# Nanobody swaps against a bacterial SCP orthologue domain

The surface covered by this nanobody brought together several stretches of its target, a bacterial SCP orthologue domain-containing protein from Actinomycetota. A largely nonpolar patch, formed by the end of a helix and a segment near the C-terminus, was flanked by the arginine-rich N-terminal region and a serine-glycine-proline loop.

Target sequence: MAARRSIDPAKTRAAVSSLAEWLRDPGRRPEPGRSELGDAVRLTARTLAAVAPGSSVEVRVPPFVAVQCISGPEHRRGNPPNVVETDARTWLLLATGLQTVTDAAATGALQLSGSRAGEIGQWLPLVAIDGG

Starting nanobody: EVQLVESGGGLVQAGGSLRLSCAASGSIANFIVLGWYRQAPGKQRVVVASILSDGTGFYSNSVKGRFTISRDNAKNTVYLQMNSLKPEDTAVYYCWLKSRSGVDYWGQGTQVTVSS

The predicted pose of the binder on its target:
């Protein structure tokens, strides 16, 4: 039985768009409910795994999701794994292009481990939420 | 179940262009993502471009700005327009579709050779 999840770009865009005001200005709206936030995070992370499939990089957005992505050699014994770890809001800023990988990493909100972890940036943004 | 046939490969000089086509034997509307992989001699097959059902395209850095992926659901065809070709683009290019159930379908590949 293959993967049971599907990617629906319209559903993904709707889930992220419902959070757009909070993403742009968290003082403007209260933090989203856990269900809304989790849906947006999972849908966007799974979009990355679908458009850039592979096992070279793991993206972790606890507690909601972890996905593997990006073509190339899998982690080998003796090399550090390629891991991206971040919180839900930072992930959604990256997924929408409101923040870059470089800027998020510079603030410490995005933790990159391994020499290839930053490659996720070439596949971002995953969702447009209003012309950019 | 679904068969994929690539065409449009060949030999081209650096700086030139090629357009790859991938004709599917059935509807591509049910696939969650369509794309192109390439495999250079001695290297692993890697994704170079992907496109979602709404037409949104994604590209590896090595081809961004030079390649354009597109789809025509009415013709069940995926395209890769390759401009400003470089010798490092030399590879076998494979059409790839992923179904909603997660099953991958592959074409047999088409050779692209870029002479310097």
């Amino acid at each position: 039985m293959a993967a049971r999840r599907s990617i629906d770009p319209a559903k993904t865009r709707a889930a992220v768009s419902s959070l757009a005001e909070w993403l742009r200005d968290p003082g403007r709206r209260p933090e989203p409910g856990r269900s809304e936030l989790g849906d947006a995070v999972r849908l966007t992370a799974r979009t990355l795994a679908a458009v850039a499939p592979g096992s070279s990089v793991e993206v972790r957005v606890p507690p909601f999701v972890a996905v593997q992505c990006i073509s190339g050699p899998e982690h080998r014994r003796g090399n550090p794994p390629n891991v991206v770890e971040t919180d839900a809001r930072t992930w959604l800023l990256l997924a929408t292009g409101l923040q870059t990988v470089t800027d998020a990493a510079a603030t410490g909100a995005l933790q990159l481990s391994g020499s290839r972890a930053g490659e996720i940036g070439q596949w971002l943004p995953l969702v447009a939420i209003d012309g950019g | 179940e679904v068969q994929l046939v690539e065409s449009g490969g060949g030999l081209v000089q650096a700086g030139g262009s090629l357009r790859l086509s991938c004709a599917a034997s059935g509807s591509i509307a049910n696939f969650i993502v369509l794309g192109w992989y390439r495999q250079a001699p001695g290297k692993q097959r890697v994704v170079v471009a992907s496109i979602l059902s709404d037409g949104t395209g994604f590209y590896s850095n090595s081809v961004k700005g030079r390649f354009t992926i597109s789809r025509d659901n009415a013709k069940n065809t995926v395209y890769l327009q390759m401009n400003s070709l470089k010798p490092e683009d030399t590879a076998v290019y494979y059409c790839w579709l992923k179904s909603r159930s997660g099953v991958d379908y592959w074409g047999q590949g088409t050779q692209v050779t870029v002479s310097s």

Nothing here was measured: the structures were computed, and every outcome was inferred from them. Residues are numbered sequentially along each chain, without an antibody numbering scheme.

In the starting model, the binder's CDR2 lay against target Pro9, Val51, Trp123 and Leu126 and formed a salt bridge with Arg13. CDR1 met target Ser6, Ile7, Ala50 and Val51, while CDR3 touched Pro53. The framework also took part, reaching target Pro53, Ser71, Pro73, Gln122 and Trp123. Each variant was built from, and compared with, the best design up to that point, called the parent.

1. V33F put an aromatic ring in place of binder Val33, a CDR1 residue that rested against target Ala50 and Val51. The variant ranked far worse than the parent and was dropped. No reliable bound arrangement emerged, so there were no new contacts to inspect. The ring was probably too bulky for the space beside the end of the target helix.

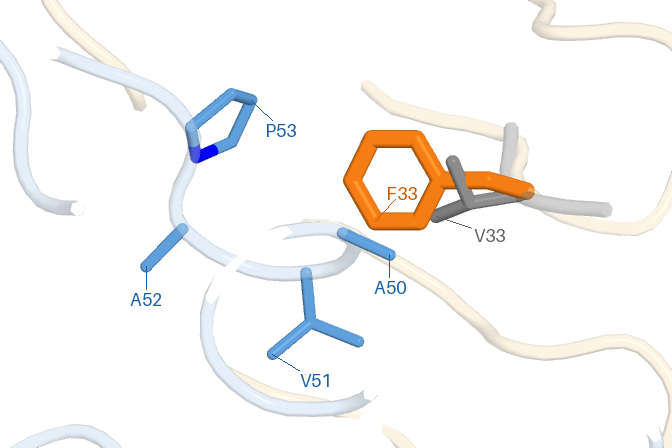
V33F laid onto the parent's pose near target Ala50, Val51 and Pro53, with the old side chain gray, the new one orange and target residues blue. Dashes in these pictures mark polar contacts in a single prediction; only those that persist from model to model count as bonds in the text.

2. V33I added a single carbon to the same valine, keeping a branched, nonpolar side chain beside target Ala50 and Val51. This swap was predicted to be severely damaging, and the binder could not be placed with confidence. That so small an addition cost so much suggested a tight fit around the valine.

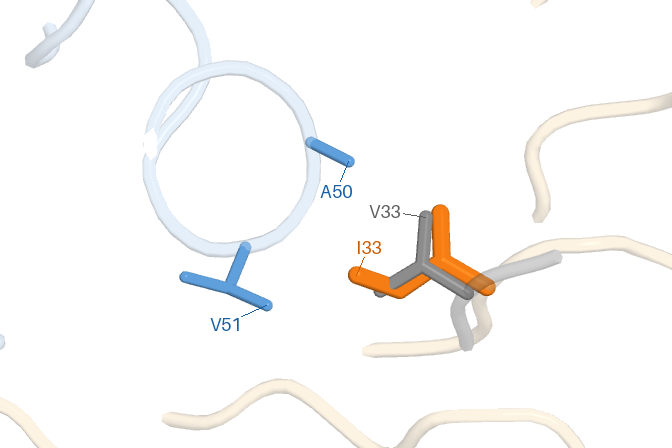
V33I beside target Ala50 and Val51.

3. L52M exchanged binder Leu52, which contacted target Pro9 and Val51 from CDR2, for methionine. The result ranked far worse, leaving the geometry of the complex uncertain. Methionine is similar in volume but unbranched and more flexible, so it may have been less suited to bridging those two target residues.

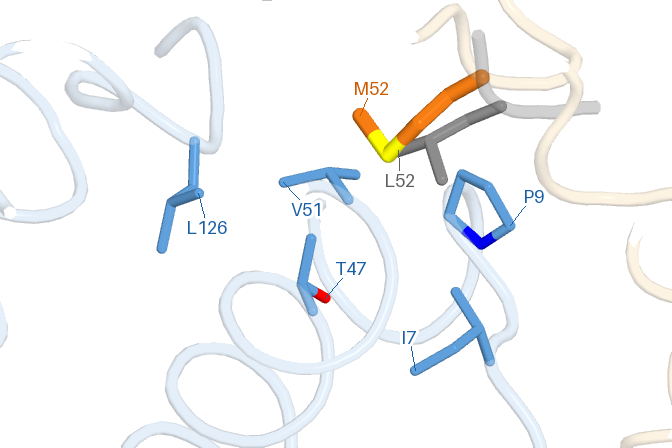
L52M among target Ile7, Pro9, Thr47, Val51 and Leu126.

4. S101I placed isoleucine in CDR3, where binder Ser101 had no consistent contact with the target. The variant ranked far below the parent and gave no trustworthy pose. The contacts did not explain this result.

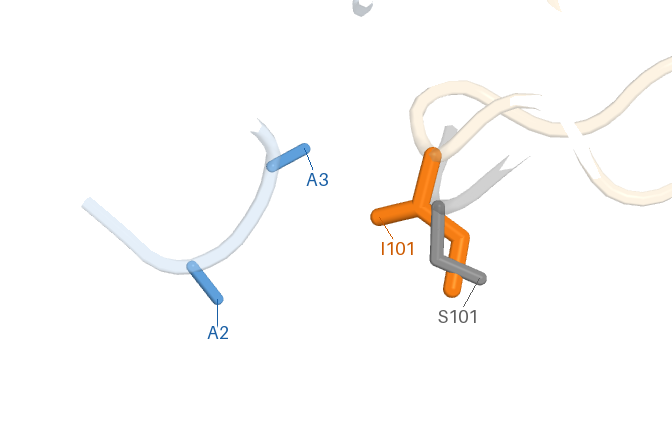
S101I with target Ala2 and Ala3.

5. Y59K replaced binder Tyr59, a CDR2 residue that only grazed target Gln122 and Trp123, with positively charged lysine. The prediction was strongly damaging, with no dependable placement of the binder. Such light contact hardly accounted for the loss. The tyrosine may instead have supported the binder's own structure around its neighbours Phe58 and Ser60, both of which met the target.

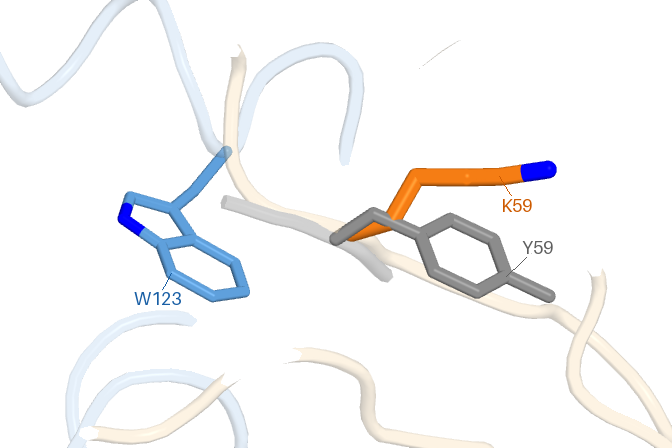
Y59K near target Trp123.

6. I32L shifted the branch point of binder Ile32, which lay against target Ser6 and Ile7 from CDR1. The swap was predicted to be tolerated, ranking about level, and the parent was retained. Leucine touched the same two residues, although binder Val33 lost its contact with target Val51. Position 32 apparently did not require isoleucine's exact shape.

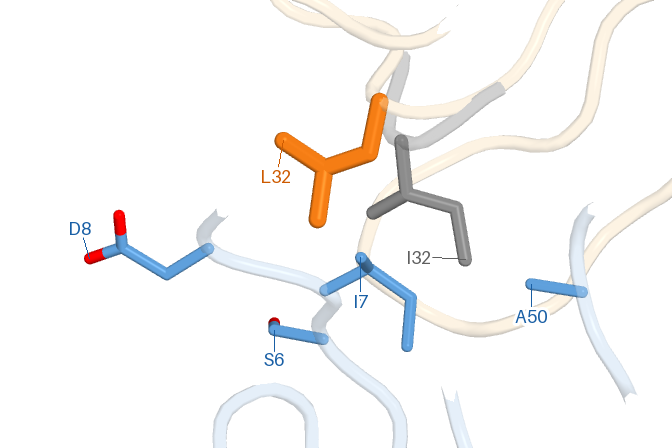
I32L with target Ser6, Ile7, Asp8 and Ala50.

7. F58I substituted isoleucine for binder Phe58, the CDR2 residue nestled among target Val51, Trp123 and Leu126. It ranked far worse, and no convincing complex was obtained. A shorter, branched side chain probably could not span this nonpolar patch as the flat ring had.

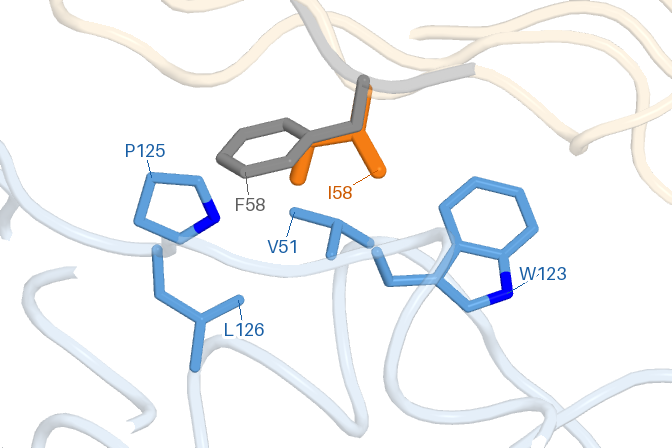
F58I laid onto the parent's pose beside target Val51, Trp123, Pro125 and Leu126.

8. V33K introduced a long, charged side chain where binder Val33 met target Ala50 and Val51. This was predicted to be highly damaging, and the binding mode was unresolved. Burying a charge against nonpolar residues is costly, but all three replacements for this valine were also larger, making limited room the simplest shared explanation.

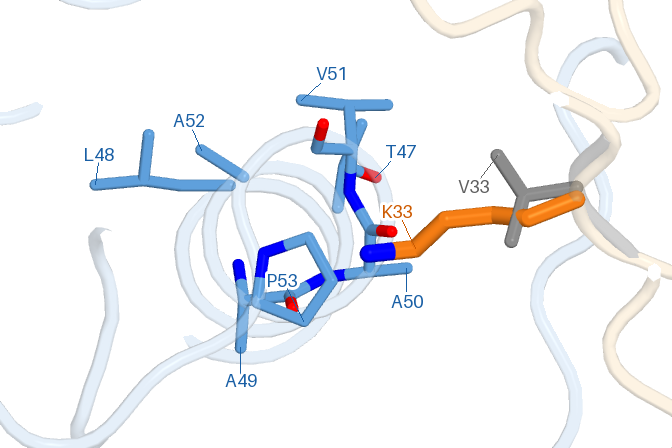
V33K laid onto the parent's pose along target Thr47 through Pro53.

9. R100Q changed binder Arg100, which brushed target Arg5 and Ser6 from CDR3, to neutral glutamine. The variant ranked far better and became the parent. Gln100 made only glancing contact with target Ser6, so added packing did not explain the gain. More likely, removing a positive charge eased repulsion from target Arg4 and Arg5, since charges can act on each other without close contact.

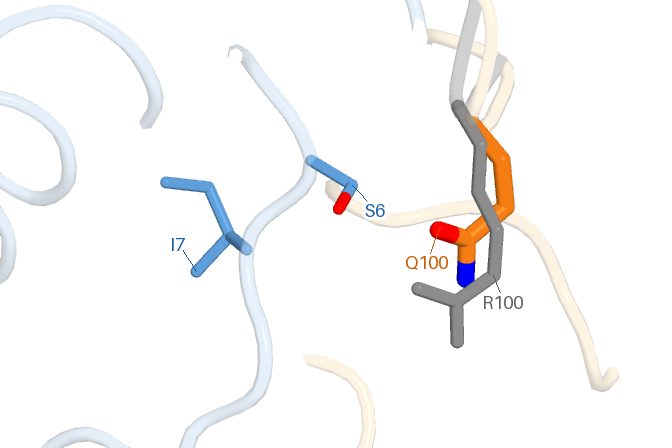
R100Q near target Ser6 and Ile7.

10. F58L, made in the parent carrying R100Q, put leucine where binder Phe58 had contacted target Val51, Trp123 and Leu126. The ranking fell steeply, and the binder had no well-defined position on the target. Like isoleucine, leucine kept the nonpolar character but lacked the ring, suggesting that hydrophobicity alone was insufficient here.

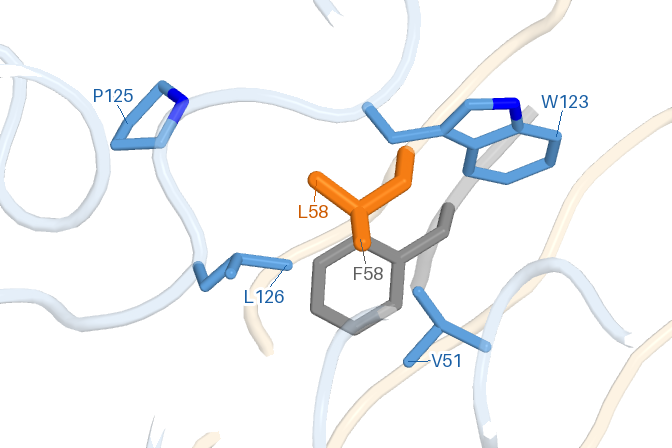
F58L with target Val51, Trp123, Pro125 and Leu126.

11. S53M lengthened binder Ser53, a CDR2 residue in faint contact with target Pro9. The swap was predicted to be very damaging and was discarded. Methionine did settle against Pro9, so an added contact accompanied a poorer design. The contacts offered no explanation, although the loop may have been better served by a small, polar residue.

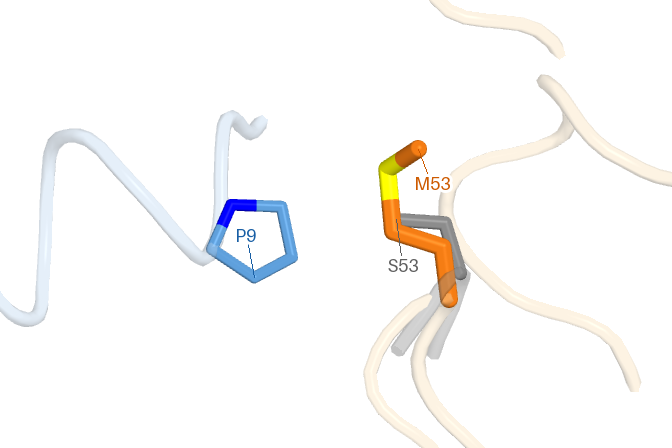
S53M beside target Pro9.

12. I32E brought a negative charge to the place where binder Ile32 leaned on target Ser6 and Ile7. It was predicted to be advantageous and joined R100Q in the parent. Glu32 kept both contacts, formed a salt bridge with target Arg4 and hydrogen-bonded to the backbone of Ile7. Elsewhere, binder Val47 regained a contact with target Pro53 seen in the starting model. Glutamate probably suited this site because its carbon stem could still pack while its carboxylate found polar partners.

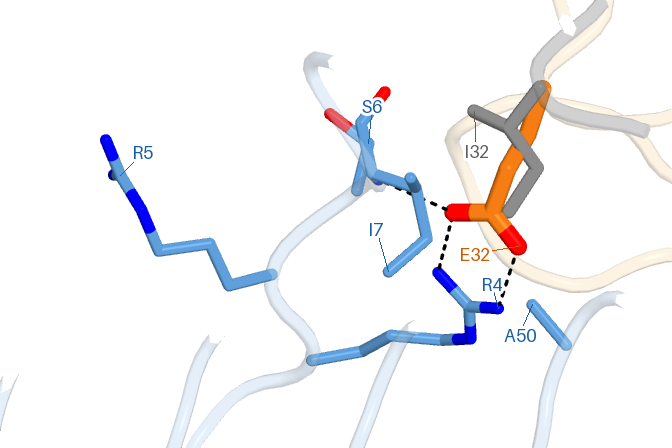
I32E with target Arg4, Arg5, Ser6, Ile7 and Ala50.

13. F58W enlarged the aromatic side chain of binder Phe58, which sat against target Val51, Trp123 and Leu126. Compared with the parent carrying I32E/R100Q, this variant ranked far worse and yielded no reliable pose. Aromatic character was apparently not enough either, perhaps because tryptophan's double ring exceeded the available space.

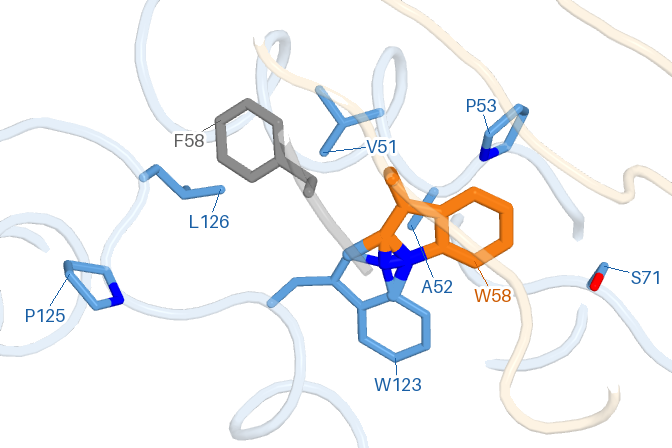
F58W among target Val51, Pro53, Ser71, Trp123 and Leu126.

14. F58I, this time in the I32E/R100Q parent, removed the binder ring that contacted target Val51, Trp123 and Leu126. Once again the swap was predicted to be severely damaging, and the complex could not be modelled confidently. The gains near the target's N-terminus did not appear to compensate for losing phenylalanine on the nonpolar patch.

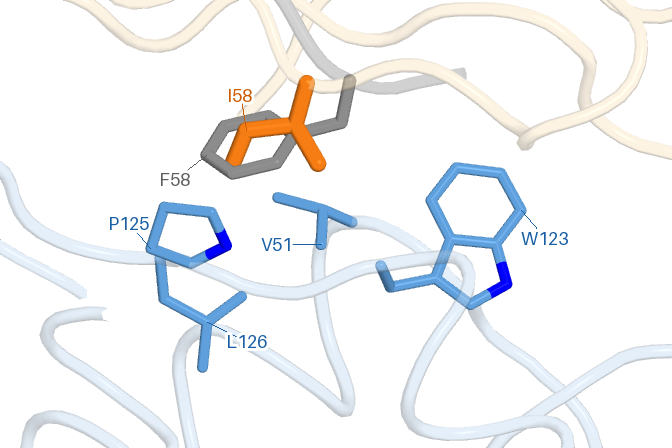
F58I near target Val51, Trp123, Pro125 and Leu126.

15. S101V placed valine at binder Ser101, which in this parent lightly touched target Arg4. The two designs ranked about equally, so the parent stayed. Val101 likewise only skimmed Arg4, and binder Gln44 picked up a contact with target Gly72. The contrast with S101I could have reflected either the side chain or the different parent.

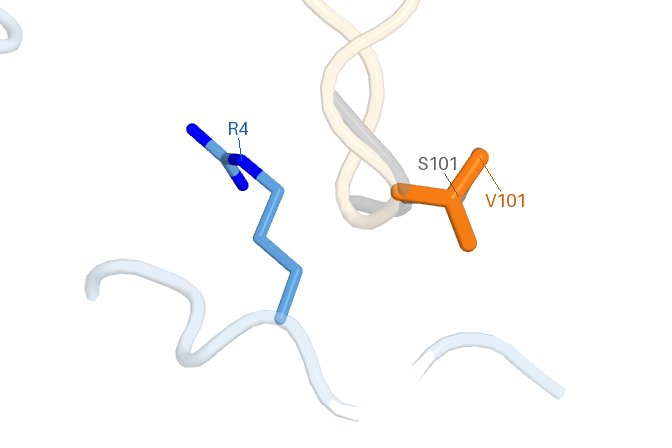
S101V beside target Arg4.

16. S101D put a negative charge on the same binder position, where serine had grazed target Arg4. The swap was predicted to be tolerated, with no clear change in rank, and was not carried forward. Asp101 remained in marginal contact with Arg4 and formed no salt bridge. A complementary charge probably needed suitable reach and orientation to help.

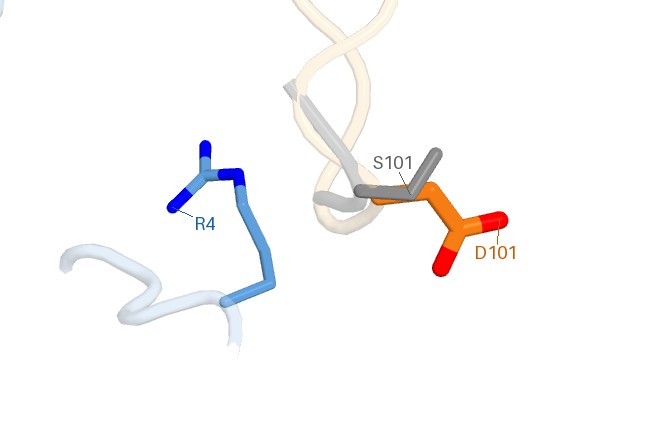
S101D beside target Arg4.

The best design overall was I32E/R100Q, which ranked far better than the starting nanobody and had a confidently predicted interface.

Final nanobody: EVQLVESGGGLVQAGGSLRLSCAASGSIANFEVLGWYRQAPGKQRVVVASILSDGTGFYSNSVKGRFTISRDNAKNTVYLQMNSLKPEDTAVYYCWLKSQSGVDYWGQGTQVTVSS

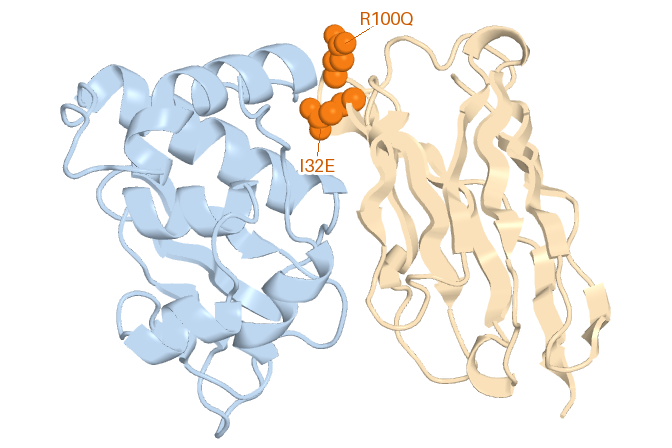
The whole final complex, with the target pale blue, the binder pale orange and the I32E/R100Q side chains as orange spheres.

On the target's nonpolar surface, the predictions favored closely matched shapes. Binder position 58 called for phenylalanine against target Val51, Trp123 and Leu126, with isoleucine, leucine and tryptophan all ranking far worse. Leucine was preferred to methionine at binder position 52, against target Pro9 and Val51. The predictions also favored keeping binder Tyr59 and avoiding larger residues at Ser53 and Val33, even though none of the three was a steady contact in the final model.

Near the target's basic N-terminus, they favored less positive charge on the binder. Glutamate at position 32 paired with target Arg4 and the backbone of Ile7. Neutral glutamine suited position 100, which in the final model made a backbone hydrogen bond to target Arg4 and rested on Ser6. Binder Lys98 still held a like charge close to Arg4, but was never varied. Position 101 accepted valine or aspartate in the final parent without benefit, whereas isoleucine was strongly disfavored in the starting design.

The rest of the modelled interface went untested. Binder Asp54 formed a salt bridge with target Arg13, binder Ser50 hydrogen-bonded to the backbone of target Val51, and binder Trp96 lay on target Pro53. Framework residues Val46, Val47, Ser60, Asn61 and Lys64 together engaged target Pro53, Ser71, Gln122 and Trp123. Within that setting, the predictions favored preserving the snug nonpolar core and meeting the target's N-terminal arginines with neutral or well-placed acidic side chains.